Designing a minibinder against a Piscirickettsia death-on-curing family toxin

The site on this type II toxin-antitoxin system toxin mixes nonpolar side chains with charged ones along a mostly helical surface. A binder must cover the oily patches without stranding the charges, which give up water when they are buried.

Target sequence: MIWINKLIVLQAHDTMIMQFGGSYGIRDEGLLESALIQPQQAFHYKEPKPDLYDLAAKYAYHLVKNHAFIDGNKRTALSTCLAFLEINGINTNYKEPALFYAIKELAASTITEFEFSSFLKAKNSTN

The starting binder, 89 residues long: DFDDERERRALRFPVAQIQFAAFVQLIQEAKSSGDDPSSDESADDPVALLRRVLDFLKGVEDPSPEFAALLERARALAKEHGLDSVIDQ

The binder lays its first helix across the site, with its second helix alongside. All structures and binding changes here come from calculation, not experiment. Each step makes one replacement in the current lead, the best design so far.

Step 1. In the binder's first helix, F13 rests against target T15. F13→P is predicted to weaken binding greatly, and the calculation finds no reliable placement for the binder. Proline lacks a backbone NH, so it probably disturbs the helix as well as removing the ring.

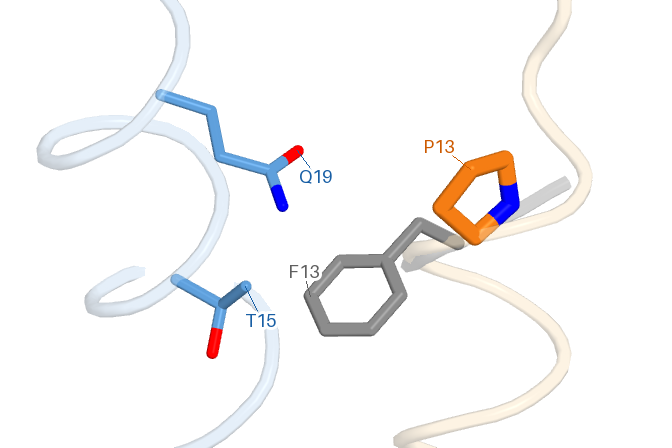
F13→P beside target T15 and Q19, with the old side chain gray, the new one orange and target residues blue. Throughout, dashed lines are the polar contacts of just the one model drawn; some don't hold up in repeat predictions, and the text doesn't count them.

Step 2. V60→I changes a binder loop residue with no lasting target contact. The design ranks higher and becomes the current lead. I60 also stays clear of the target, but the binder's A10 backbone gains a hydrogen bond to target E96, and binder D44 meets target I2. The effect is presumably indirect, perhaps through the binder's own packing.

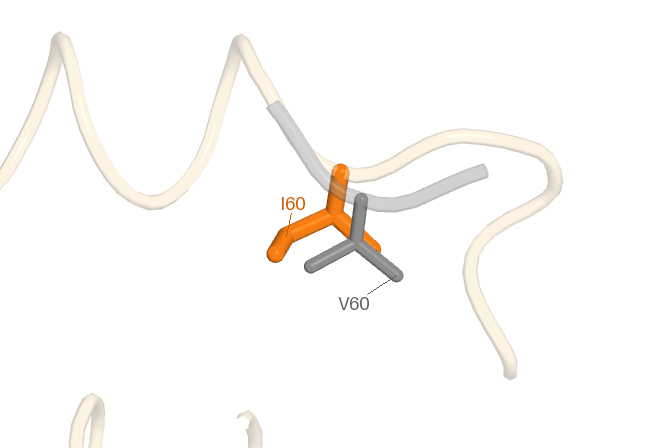
V60→I, with no target residue near enough to be drawn.

Step 3. Binder R8, in the first helix, only grazes target E96. R8→N is predicted to diminish binding. Asparagine makes equally scant contact, while the salt bridge to target R75 passes from binder E7 to D4. A short polar side chain may offer this spot little, and asparagine is a poor helix former.

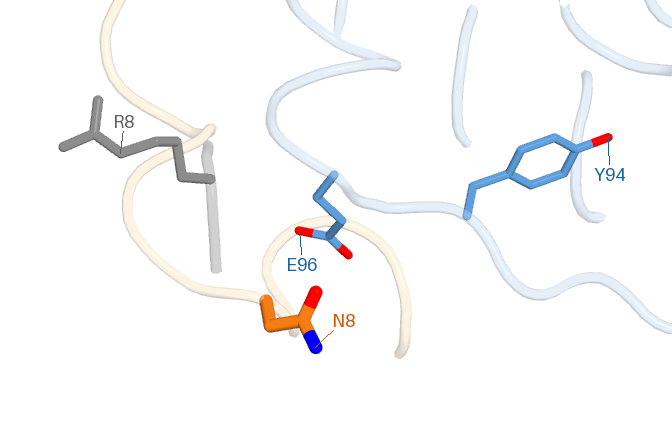
R8→N near target Y94 and E96, with the old binder laid onto the new pose.

Step 4. Q19→N shortens a first-helix side chain of the binder that lies against target E86 and I87. The calculation strongly disfavors it and gives no dependable bound arrangement. The amide is retained, so glutamine's reach or its greater helix preference is probably what matters.

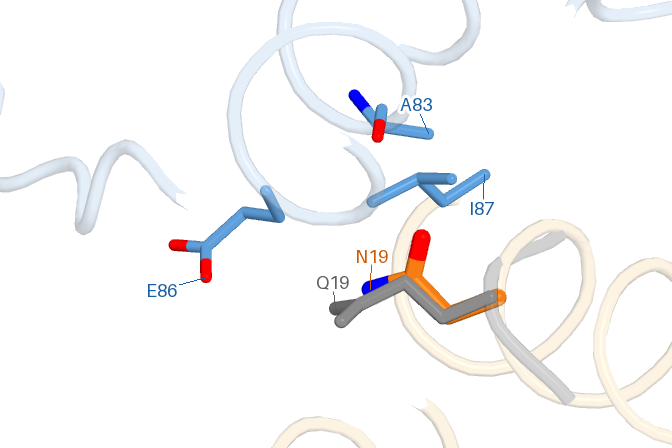
Q19→N beside target A83, E86 and I87.

Step 5. Binder R9, also in the first helix, just brushes target E96. With R9→Q, predicted binding is essentially unchanged, and the lead stays. Glutamine is similarly peripheral, suggesting that the charge here is dispensable. The bridge from binder E7 to target R75 disappears too, so its loss alone is unlikely to explain step 3.

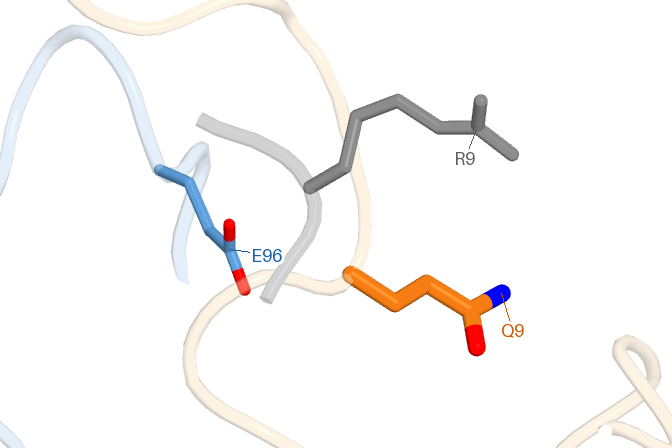
R9→Q near target E96.

Step 6. From the binder's second helix, R52 hydrogen-bonds to the backbone of target E86 and I87 and touches G89. R52→S is predicted to bind far more weakly, and no trustworthy complex emerges. Arginine can donate hydrogen bonds to the carbonyls exposed at the end of a target helix; serine is probably too short to reach them.

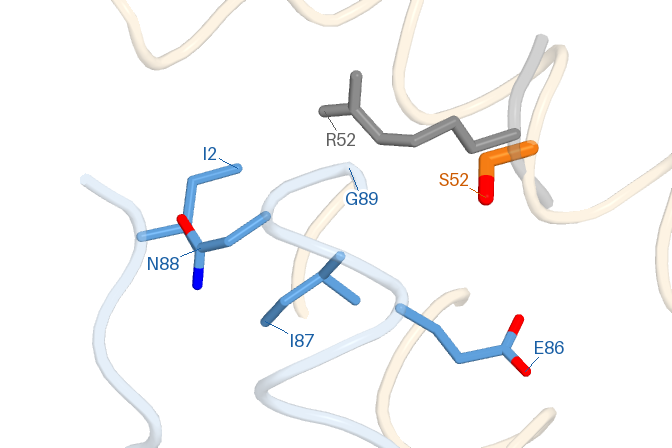
R52→S near target I2, E86, I87, N88 and G89.

Step 7. D44, in a binder loop, hydrogen-bonds to the backbone of target M1 and touches I2. D44→V ranks lower. Valine keeps the I2 contact but cannot make the hydrogen bond, and binder R52 trades its bond to the target's I87 backbone for one to N91. A small acidic group may be the better partner for the target's amino-terminal end.

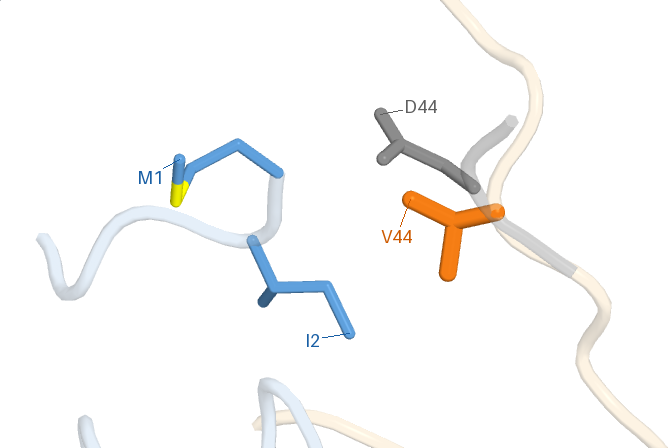
D44→V beside target M1 and I2.

Step 8. F13→P is applied again, now in the lead carrying I60, where binder F13 touches target T15 and Q19. It ranks far lower, and the binder's position is again uncertain. The loop replacement does not appear to offset a proline in this helix.

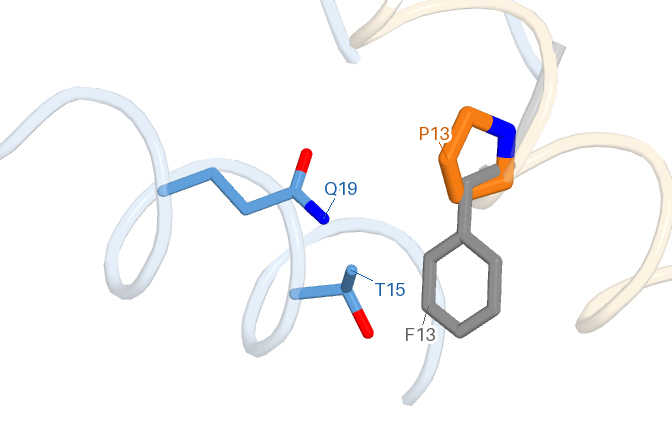
F13→P in the I60 background, beside target T15 and Q19.

Step 9. F56→L alters a second-helix residue of the binder whose ring lies against target E86. Predicted binding weakens sharply, with no convincing docked structure. Leucine is also hydrophobic, so the ring's size and shape may count, either against the glutamate's carbon stem or within the binder.

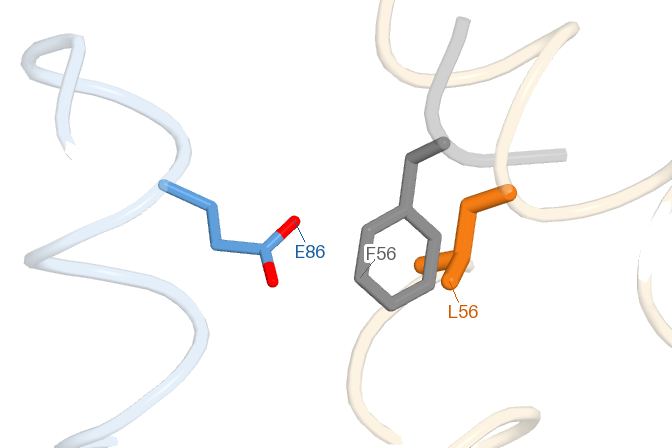
F56→L beside target E86.

Step 10. D44→Y puts a ring in place of the binder aspartate that bonds to the target's M1 backbone and touches I2. It is strongly disfavored by the calculation. Tyrosine keeps that hydrogen bond and touches both residues, but the binder loses the bonds from E7 to target R75, A10 to E96, and R52 to I87, although R52 finds others with target E86 and N91. The hydrogen bond to M1 is thus not enough. Like valine, tyrosine removes the charge, and its bulk may also shift the binder.

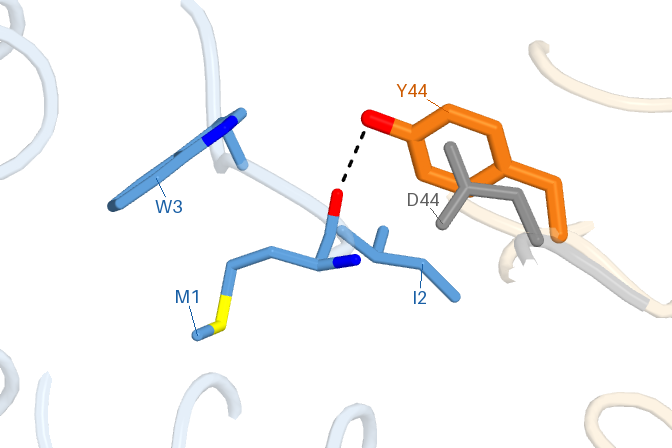
D44→Y beside target M1, I2 and W3.

Step 11. R8→V replaces the binder arginine that only skims target E96. This is predicted to strengthen binding, and the design becomes the current lead, carrying V8 and I60. Valine nestles against target E96, L99 and F100. Binder F2 gains contacts with target K74 and I103 and a backbone hydrogen bond to K104, while binder A10 and L11 give up some contacts. A compact nonpolar group likely suits this patch and lets the binder's amino terminus settle closer.

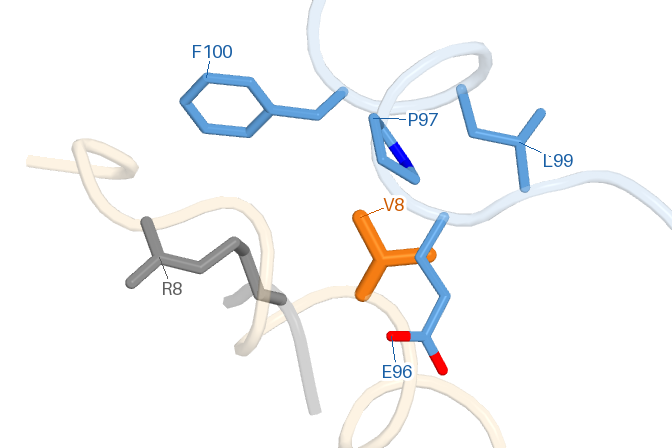
R8→V among target E96, P97, L99 and F100.

Step 12. Binder Q17, in the first helix, touches target T15 and hydrogen-bonds to it. Q17→F ranks about level with the lead and is not carried forward. The ring spreads over target Q11, A12 and T15, and this wider contact may simply balance the lost hydrogen bond.

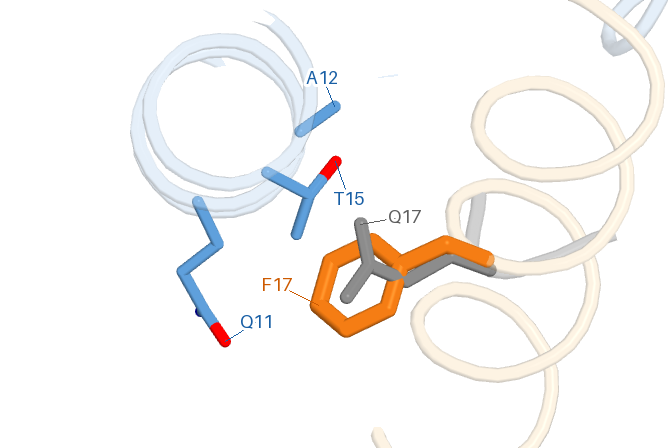
Q17→F beside target Q11, A12 and T15.

Step 13. V15→T swaps a methyl for a hydroxyl where the binder's first helix meets target S79, L82 and A83. The design is predicted to bind more weakly. Threonine keeps the L82 and A83 contacts and hydrogen-bonds to S79, but that bond probably does not repay stripping water from a hydroxyl in largely nonpolar surroundings.

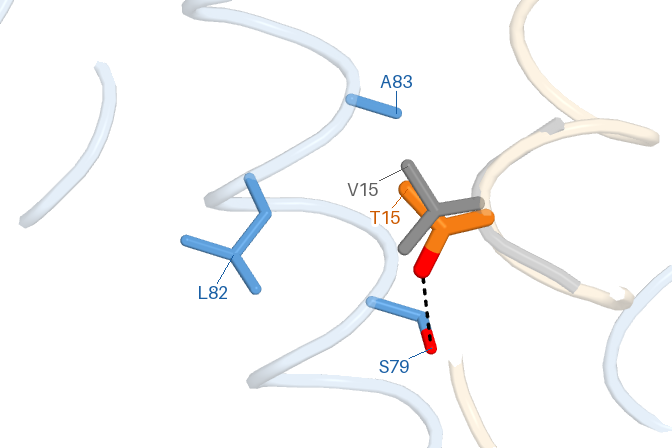
V15→T among target S79, L82 and A83.

Step 14. Binder V8 sits against target E96, L99 and F100. V8→Q is predicted to diminish binding greatly. Glutamine lies against target P97 and F100 instead, and binder F2 loses its hold on target K74, R75 and F100, although binder R9 and L11 gain contacts. Valine outranks arginine, asparagine and glutamine here, which suggests a preference for a small nonpolar group.

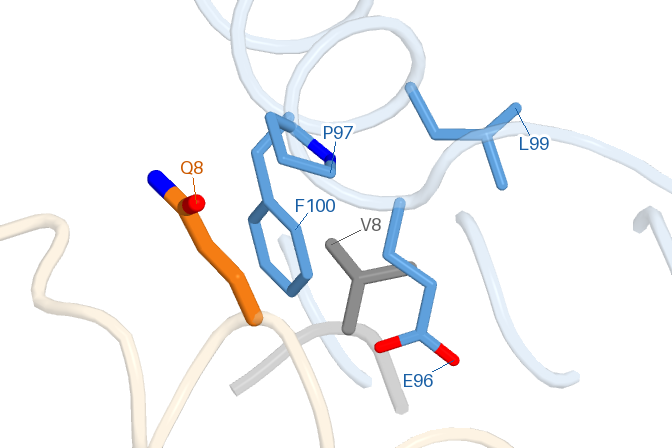
V8→Q among target E96, P97, L99 and F100.

Step 15. E5→A trims a residue early in the binder's first helix that touches target P97 and F100. The calculation shows no real difference, and E5 is retained. Alanine touches the same residues, so the carboxylate seems to contribute little.

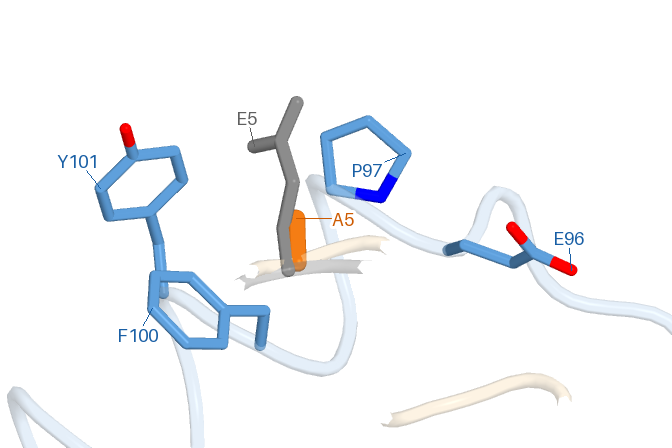
E5→A near target E96, P97, F100 and Y101.

Step 16. Late in the first helix, binder Q25 hydrogen-bonds to target N5. Q25→F leaves predicted binding much as it was, and the lead is unchanged. The ring leans on target L7 and I8 instead, apparently an even exchange of polar for nonpolar contact.

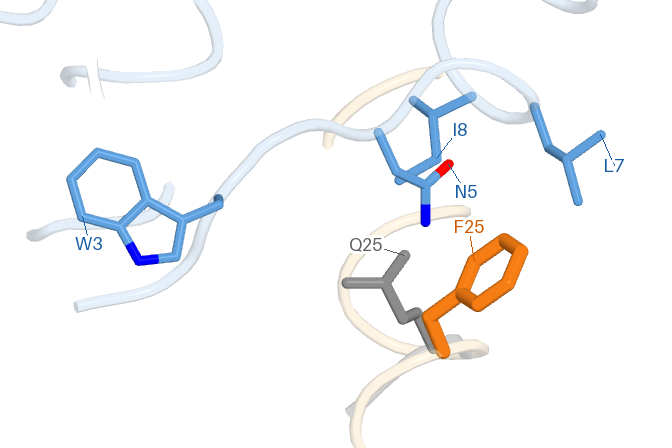
Q25→F near target W3, N5, L7 and I8.

Step 17. F56→H substitutes a smaller, polar ring for the binder phenylalanine lying against target E86. It ranks far lower. Histidine hardly reaches the glutamate. Taken with leucine, this suggests that neither hydrophobicity nor a ring is sufficient alone.

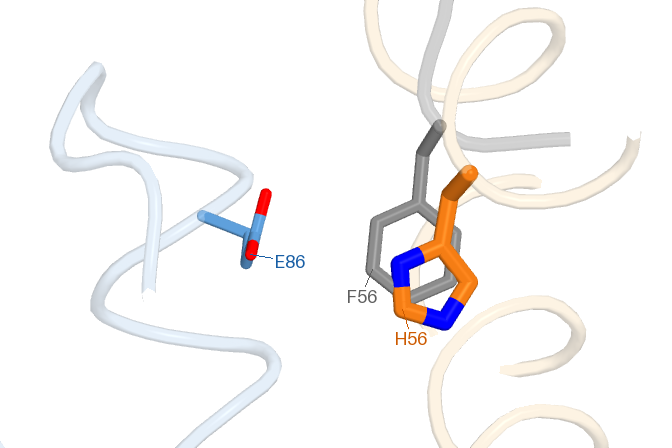
F56→H beside target E86.

The best design overall is the lead from step 11, combining R8→V + V60→I. It is predicted to bind far more tightly than the start, and its interface is modelled with confidence.

Final sequence: DFDDEREVRALRFPVAQIQFAAFVQLIQEAKSSGDDPSSDESADDPVALLRRVLDFLKGIEDPSPEFAALLERARALAKEHGLDSVIDQ

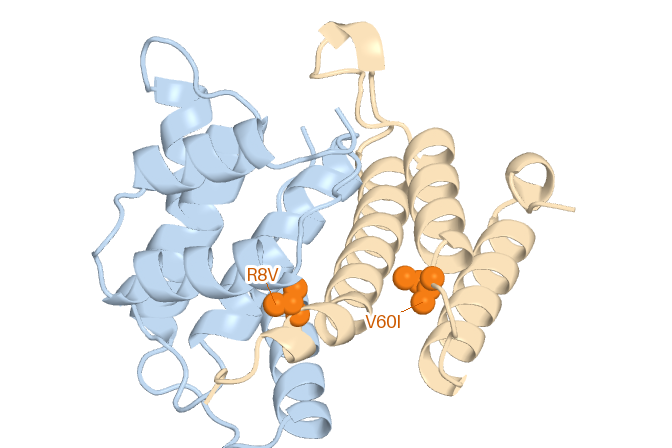
The final complex, with the target pale blue, the binder pale orange and the side chains that differ from the start as orange spheres.

For this target, the predictions favor an unbroken first helix with compact nonpolar side chains at binder position 8, against target L99 and F100, and position 15, against target L82 and A83. Binder F2, L11 and I18 also make broad modelled contact, though they were never replaced. Around target E86 and I87, the binder's preferred residues are a full-length glutamine at 19, an arginine at 52 that reaches the backbone, and a large nonpolar ring at 56. Aspartate is favored at binder position 44, by the target's amino terminus, and isoleucine at 60, away from the interface.

Binder positions 5, 9, 17 and 25 tolerate the replacements tried, without predicted gain. The calculations argue against proline at 13, polar groups at 8 and 15, smaller side chains at 19, 52 and 56, and valine or tyrosine at 44.